# Side-chain changes in a minibinder for an RNA-binding protein

The target is an RNA-binding protein from unclassified Candidatus Omnitrophota.

Target sequence: MLDGILRNLGGGKVSQAGILGAVWAKAIGEAGAKHAKPMDIREGVLIVHVDSSSWLHKLTMEKMKILAQIKNELGESQVKDIKLRIGER

Starting binder sequence: MNLSKKEKKELLEYLEKELEKIFAGLKFAEYQYKEAGKVSKKEYRKAHDFFYDIVDIIQDLEAEIQ

Structure prediction before any mutation:
């Protein structure tokens, strides 16, 4: 599904960043997306920057549910884990 | 240290329960520092760093179990 699209588009800004942002926002909701941004995927790990301890706590507790949704949209071969880091958006 | 998968899952469950208490402690320290002026910046940073360290450990355990 989306993993084939991402592979074929070669990482252009419209293809990869836009798709990742949309999938992320769908998984955590628009309110959460304001506080947690996907930054990159490195070796199957989605790096996400979170702007507060409250959102970091919430997303930590919900991580497995979110990961399942991300895998469903992007394909399990594209994302195997999520790493949450406190940082600027 | 070589924990079994079962031991890692048990530790993860324990840390997730402890994270609730640790988070409440951080929010209380934050209030005491920022609003009440009753704790030092150093004490607040200690609570802050502890919370983030525990979150990092939880994430490492999750990655190892998968």
């Amino acid at each position: 599904m989306l993993d084939g699209i991402l592979r074929n588009l070669g990482g252009g800004k419209v293809s990869q960043a836009g798709i990742l942002g949309a999938v992320w926002a769908k998984a955590i909701g628009e309110a959460g997306a304001k506080h947690a941004k996907p930054m990159d995927i490195r070796e199957g790990v989605l790096i996400v920057h979170v702007d507060s301890s409250s959102w970091l706590h919430k997303l930590t507790m919900e991580k497995m549910k979110i990961l399942a949704q991300i895998k469903n949209e992007l394909g399990e071969s594209q994302v195997k884990d999520i790493k949450l880091r406190i940082g600027e958006r | 240290m070589n924990l079994s998968k079962k031991e890692k899952k048990e530790l993860l469950e324990y840390l997730e329960k402890e994270l609730e208490k640790i988070f409440a402690g951080l929010k209380f320290a934050e209030y005491q520092y920022k609003e009440a002026g009753k704790v030092s910046k150093k004490e607040y940073r200690k609570a802050h760093d502890f919370f983030y360290d525990i979150v990092d450990i939880i994430q490492d355990l999750e990655a190892e179990i998968q």

All structures and outcomes here come from computation, not from experiment.

## D56Q

Problem: Binder D56, on helix 2, only grazes target K83. I only have budget for mutants that improve binding. Does D56Q qualify?

Solution: It doesn't; predicted binding goes down, and the starting design remains the current lead. The mutant cannot be placed reliably on the target. Aspartate may offer the nearby lysine a charge attraction that neutral glutamine lacks.

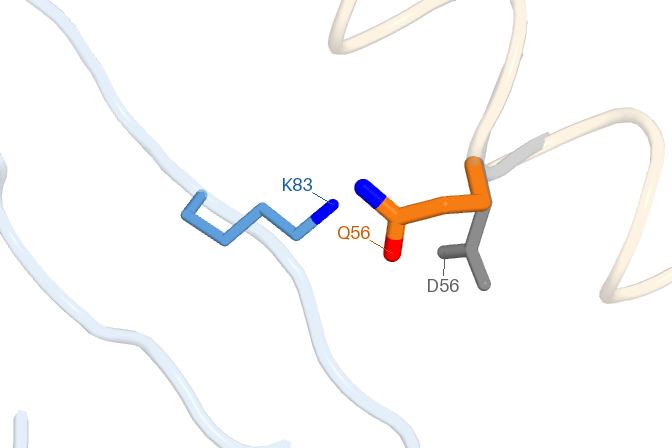
D56Q overlaid on the lead's pose near target K83, with the old side chain gray, the new one orange and target residues blue. In every panel, a dashed line is a polar contact in that particular model; the text goes by what most predictions agree on, which may be fewer bonds.

## F23Q

Problem: Binder F23, on helix 1, rests against target S53, S54 and H57. Rank F23Q against the current lead: which binds more strongly?

Solution: The lead is predicted to bind far more strongly. The mutant has no dependable binding mode, probably because a flexible, polar glutamine cannot replace the broad ring lying over this target helix.

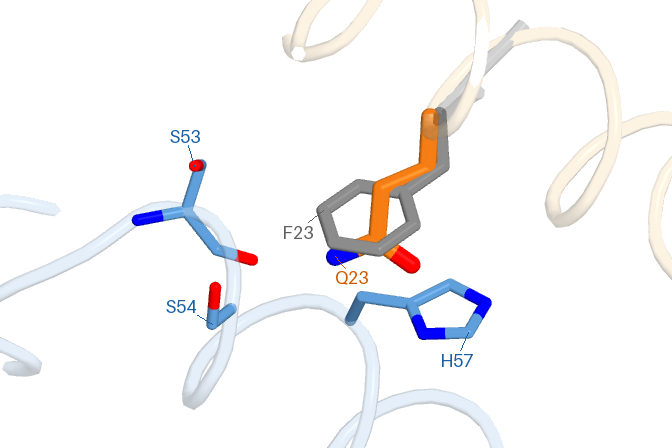
F23Q superimposed on the lead's pose, with target S53, S54 and H57.

## F23L+Q59M

Problem: Binder F23 covers target S53, S54 and H57. Binder Q59, on helix 2, lies against target K83 and L84 and hydrogen-bonds to the L84 backbone. Could you say whether F23L+Q59M is favourable for binding?

Solution: It is predicted to be very unfavourable, and its contacts are uncertain. Leucine lacks the flat aromatic face, and methionine lacks the amide that bonds to the target strand. Either loss could be responsible.

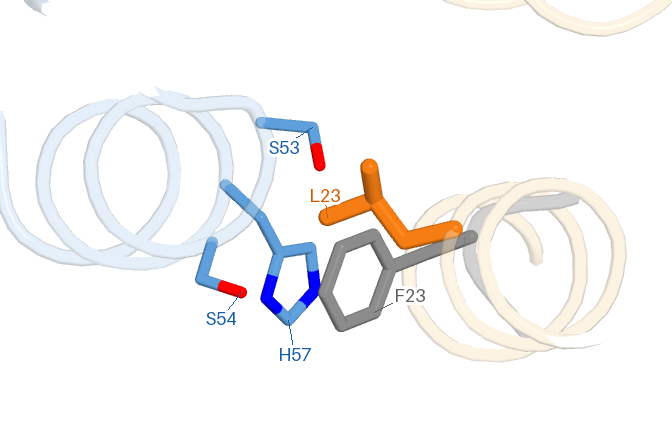
The F23L change laid onto the lead's pose beside target S53, S54 and H57.

## E20P

Problem: Binder E20, on helix 1, hydrogen-bonds to target H57. Could E20P boost affinity for the target?

Solution: No, predicted binding falls sharply, and no convincing complex emerges. Proline cannot make the side-chain hydrogen bond and, having no backbone NH, probably also distorts the helix that carries binder L19 and F23.

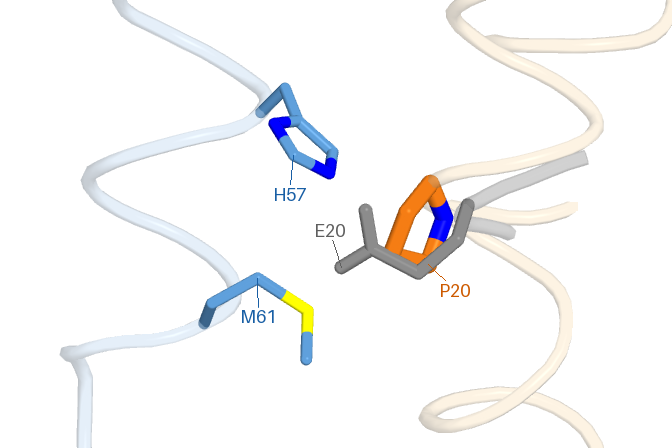
E20P overlaid on the lead's pose, with target H57 and M61.

## E20K

Problem: This change reverses the charge of binder E20, the hydrogen-bond partner of target H57. Should E20K be avoided?

Solution: Yes, computed binding drops steeply, leaving the mutant's placement unresolved. Lysine suits helices, so the likelier trouble is that its long, positive side chain is a poor partner for the histidine.

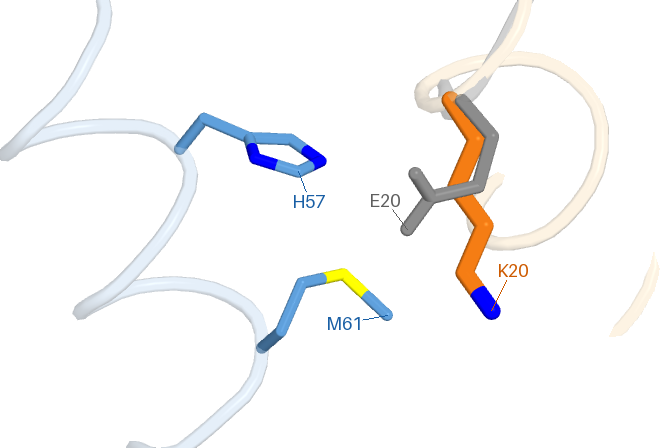
E20K set onto the lead's pose near target H57 and M61.

## E16I

Problem: Binder E16, on helix 1, makes glancing contact with target M61. My budget covers only mutants that bind better. Does E16I qualify?

Solution: It doesn't; modelled binding goes down. There is no trustworthy pose to explain why. Isoleucine is hydrophobic like methionine, but its branch next to the backbone may fit this helical site poorly.

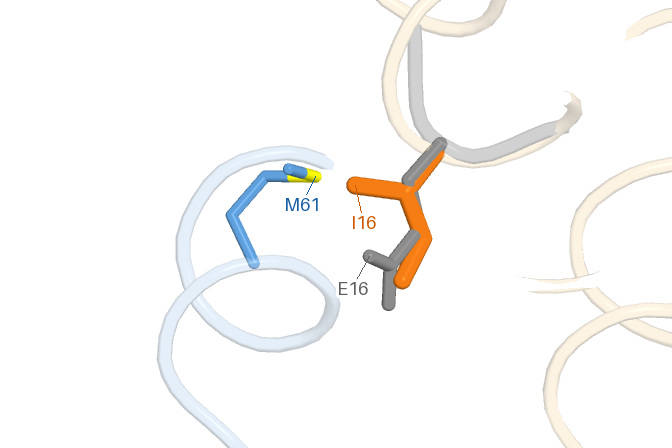
E16I superimposed on the lead's pose beside target M61.

## E62D

Problem: Binder E62, on helix 2, leans on target K63 and forms a salt bridge with it. Which binds more strongly, E62D or the current lead?

Solution: The lead, by a wide predicted margin. The mutant's position on the target is uncertain. Aspartate keeps the charge but is one methylene shorter and less suited to helices, so reach or helix stability may matter as well as charge.

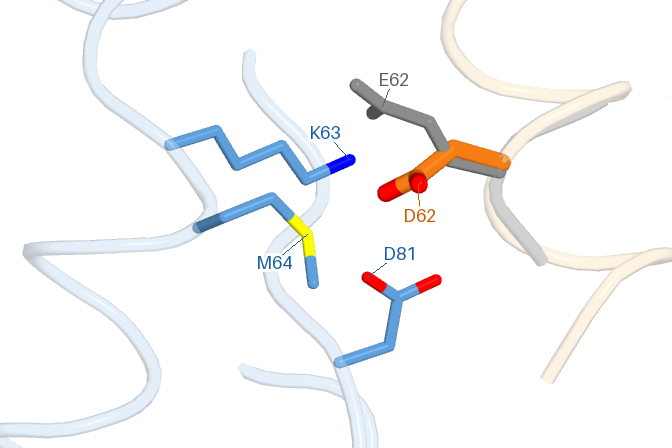
E62D laid onto the lead's pose, with target K63, M64 and D81.

## E20N

Problem: Binder E20 offers its carboxylate to target H57 in a hydrogen bond. Could you tell me whether E20N is a favourable change?

Solution: Yes, predicted binding improves greatly, and this mutant becomes the current lead. N20 keeps the hydrogen bond to target H57. On the other helix, binder Q59 gains contact with target K63, and binder E62 with target M64. The shorter, neutral amide may satisfy the histidine while letting both helices sit more snugly.

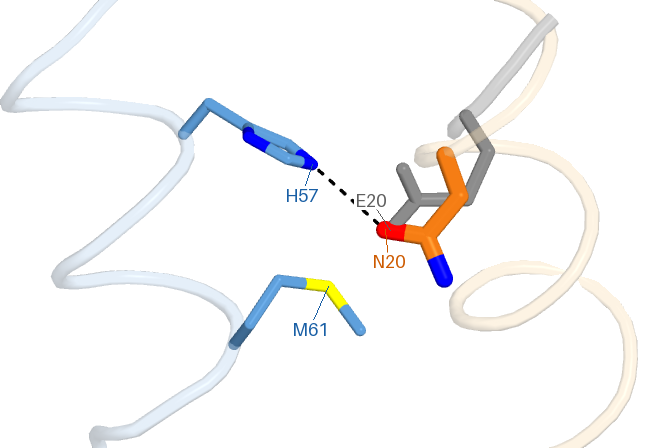
E20N with target H57 and M61.

## N20M+V55K

Problem: Binder N20 hydrogen-bonds to target H57, while binder V55, on helix 2, sits against target L56. Could N20M+V55K strengthen binding?

Solution: No, it is expected to weaken binding greatly, and no reliable pose is found. Methionine gives up the amide, and lysine brings a charge to a hydrophobic contact. Either or both could be at fault.

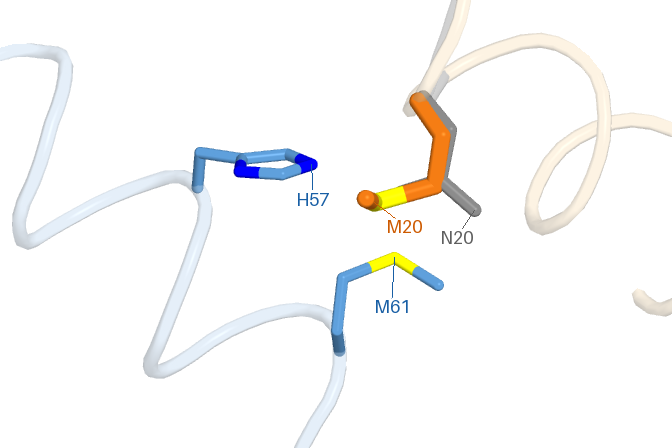
The N20M change overlaid on the lead's pose near target H57 and M61.

## K27T+Y52N

Problem: In the current lead, binder K27 on helix 1 hydrogen-bonds to target S53 and S54, and binder Y52 on helix 2 contacts target L56 and I86. Should K27T+Y52N be avoided?

Solution: Yes, predicted binding drops heavily, with no clear bound arrangement. Threonine may be too short to reach the serines, and asparagine too polar for the hydrophobic patch. The two effects cannot be separated.

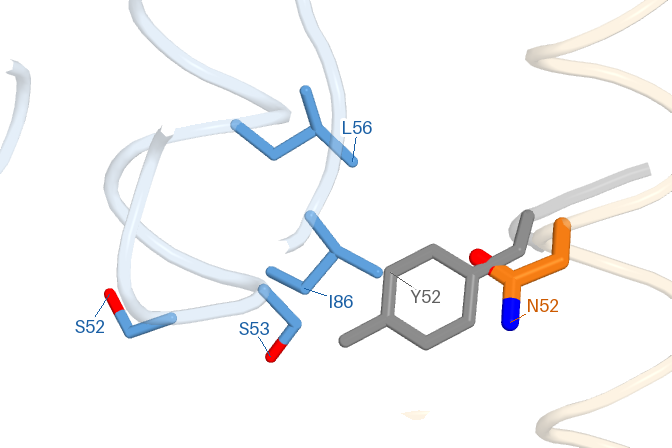
The Y52N change set onto the lead's pose, with target S52, S53, L56 and I86.

## L19H+F51Q

Problem: Binder L19, on helix 1, touches target H57 and T60. Binder F51, on helix 2, meets target S53 and H57. If I can only pay for improved binding, does L19H+F51Q qualify?

Solution: It doesn't; computed binding is far weaker, and the new contacts cannot be assigned. Both changes make the hydrophobic surroundings of target H57 more polar, which may also loosen the packing between the binder's helices.

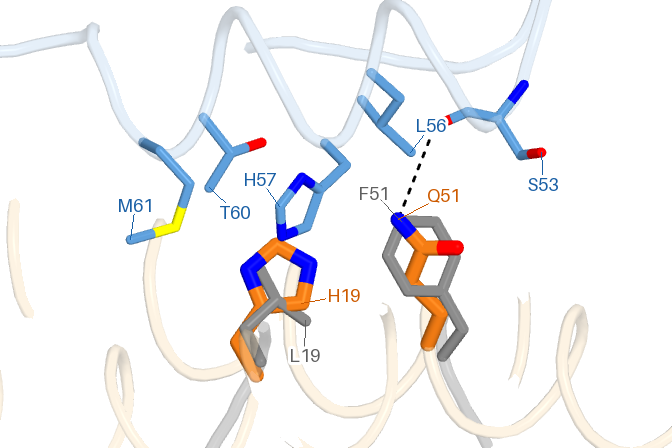
L19H+F51Q with target S53, L56, H57, T60 and M61.

## E16L

Problem: With N20 in place, binder E16 lies against target M61. Rank E16L against the current lead: which binds more strongly?

Solution: The mutant is predicted to be stronger and becomes the current lead, carrying E16L+E20N. L16 still contacts target M61, although binder K27 loses its hydrogen bond to target S53. Leucine is plausibly a better neighbour for methionine than a carboxylate is. Hydrophobicity alone does not explain the contrast with E16I: leucine's shape and helix preference may matter, but isoleucine is tested only alongside E20.

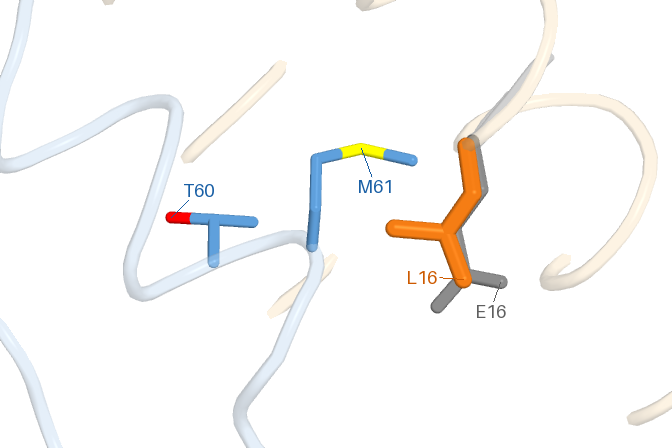
E16L with target T60 and M61.

## N20Q

Problem: Binder N20 hydrogen-bonds to target H57 through its amide. Would you say that N20Q, which keeps the amide, is favourable?

Solution: No, it is strongly unfavourable in the prediction, and the binding mode becomes uncertain. The extra methylene probably misplaces the amide. Glutamate is just as long and also trails asparagine, which suggests that length matters here.

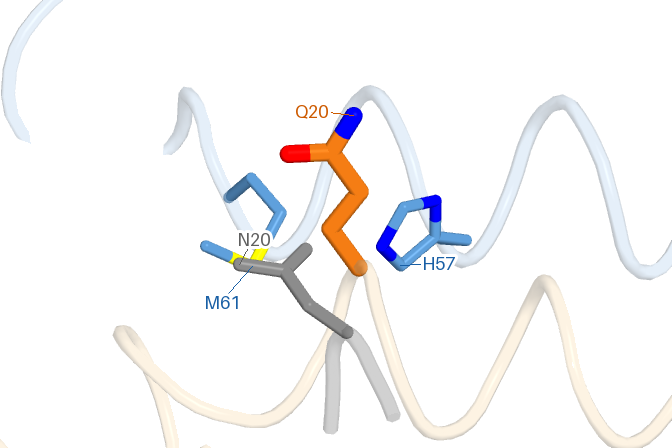
N20Q superimposed on the lead's pose beside target H57 and M61.

## N20H+F23L

Problem: Binder N20 bonds to target H57, and binder F23, a helical turn away, covers target S53, S54 and H57. Could N20H+F23L boost affinity?

Solution: No, modelled binding is much reduced, with no credible complex. Histidine may be too bulky for position 20, and leucine may cover too little of the target helix. Both mutants containing F23L fare badly, but neither isolates it.

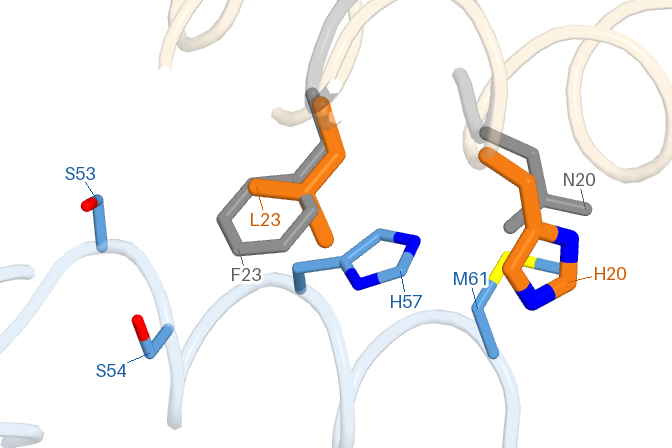
N20H+F23L laid onto the lead's pose, with target S53, S54, H57 and M61.

## N20L+V55I

Problem: Binder N20 is hydrogen-bonded to target H57, and binder V55 touches target L56. Should N20L+V55I be avoided?

Solution: Yes, predicted binding drops a long way, and the mutant has no settled pose. Leucine resembles asparagine in shape, but its side chain cannot hydrogen-bond. That is a plausible cause given the sensitivity of position 20, though added bulk at position 55 may contribute.

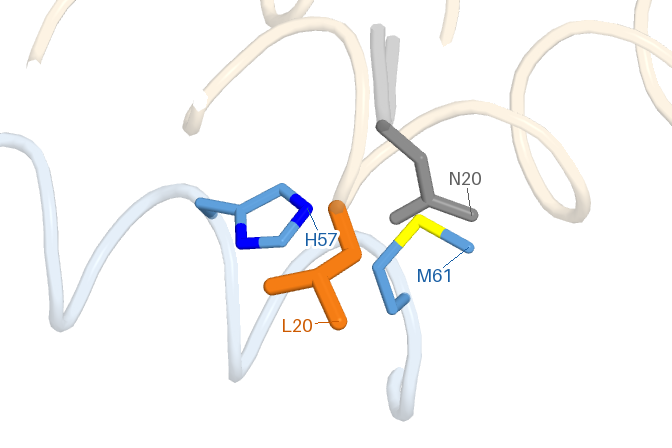
The N20L change overlaid on the lead's pose near target H57 and M61.

## F23N

Problem: The ring of binder F23 spans target S53, S54 and H57, all polar residues. With funds only for stronger binders, does F23N make the cut?

Solution: It doesn't; expected binding falls sharply, and no dependable contacts can be read. As with F23Q, an amide seems unable to replace the ring's packing surface. Polar target residues do not necessarily call for a polar partner.

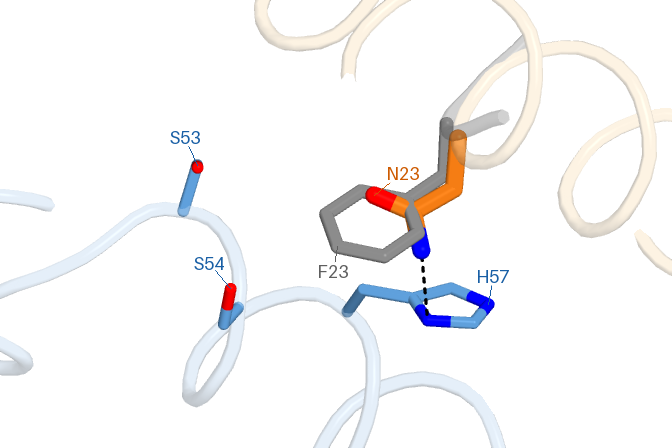
F23N with target S53, S54 and H57.

## D49N+Y52V

Problem: On binder helix 2, D49 has no lasting contact with the target, while Y52 rests on target S53, L56 and I86. How does D49N+Y52V rank against the current lead?

Solution: The mutant appears stronger in the prediction, and both changes join the current lead. N49 likewise makes no consistent contact, V52 only brushes target I86, and binder I58 loses its contact with target T60. The contacts therefore do not explain the gain. Less bulk at 52 or less negative charge at 49 might help, but neither is tested alone.

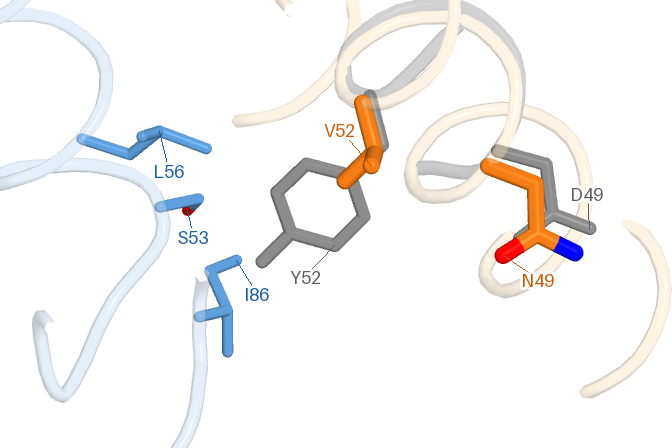
D49N+Y52V with target S53, L56 and I86.

## L26V+E62S

Problem: Binder L26, on helix 1, skims target S53. Binder E62 lies against target K63 and M64 and forms a salt bridge with the lysine. May I ask whether L26V+E62S is favourable?

Solution: No, it is predicted to be unfavourable. V26 still skims target S53, but S62 has no salt bridge and only grazes target M64. Binder N20 also loses its packing against target M61, as does binder Q59 against target K63. Together with E62D, this points toward a need for glutamate's reach, although L26V may share the blame.

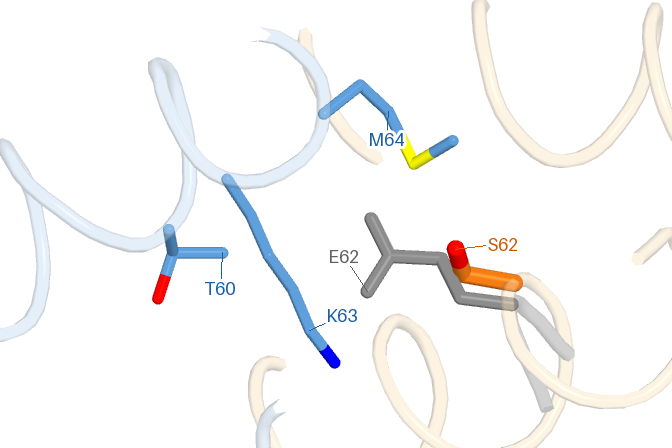
The E62S change with target T60, K63 and M64.

## E13K+A63S

Problem: Binder E13, on helix 1, makes no persistent target contact, and binder A63, on helix 2, just reaches target D81. Should E13K+A63S be avoided?

Solution: Not necessarily; predicted binding is about level, and the current lead stays as it is. K13 finds no steady partner, and S63 keeps only the faint contact with target D81. Both positions seem peripheral, though opposing effects could cancel.

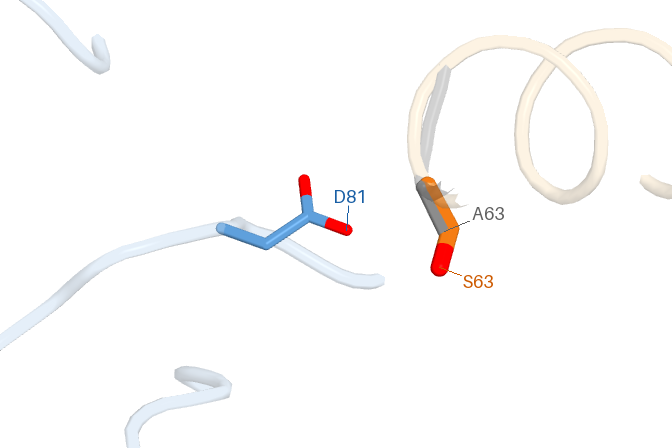
The A63S change beside target D81.

## E16L+E20N+D49N+Y52V

The best design of the series carries E16L+E20N+D49N+Y52V. It is predicted to bind far better than the start, and its interface is modelled with confidence.

Final binder sequence: MNLSKKEKKELLEYLLKELNKIFAGLKFAEYQYKEAGKVSKKEYRKAHNFFVDIVDIIQDLEAEIQ

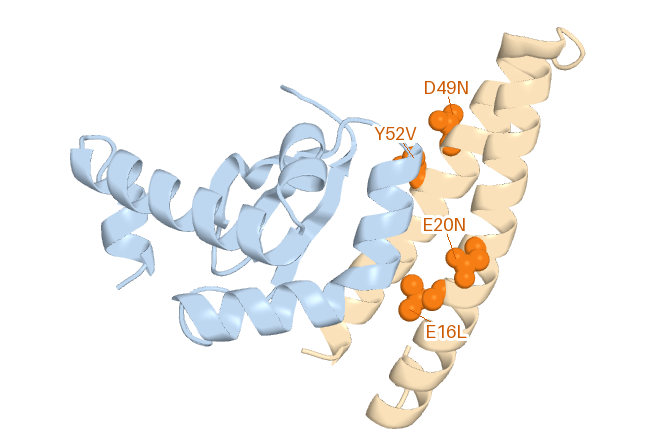
The whole final complex, with the target pale blue, the binder pale orange and the side chains that differ from the start as orange spheres.

## What this target wants from a binder

The predictions favour hydrophobic packing around target H57, together with a closely fitted hydrogen bond to it. Binder L19, F23 and F51 supply the packing, and the short amide of N20 supplies the bond. Beside them, binder L16 meets target M61, binder V55 meets target L56, and binder K27 hydrogen-bonds to target S54. The evidence is firmest for N20 and F23, since binder positions 19, 27, 51 and 55 are changed only in pairs.

Toward the end of helix 2, the predictions favour long polar side chains: binder E62 for the salt bridge to target K63 and, less certainly, binder Q59 for hydrogen bonds to target K63 and the backbone of target L84. Binder position 52 needs no aromatic ring, at least when valine there is paired with N49.

In the binder, the predictions argue against proline or longer side chains at 20, amides at 23 and shorter side chains at 62. Glutamine at 56 and, alongside E20, isoleucine at 16 are also disfavoured. Even conservative changes such as N20Q and E62D carry large predicted costs, so this target appears to care about side-chain length as well as chemistry.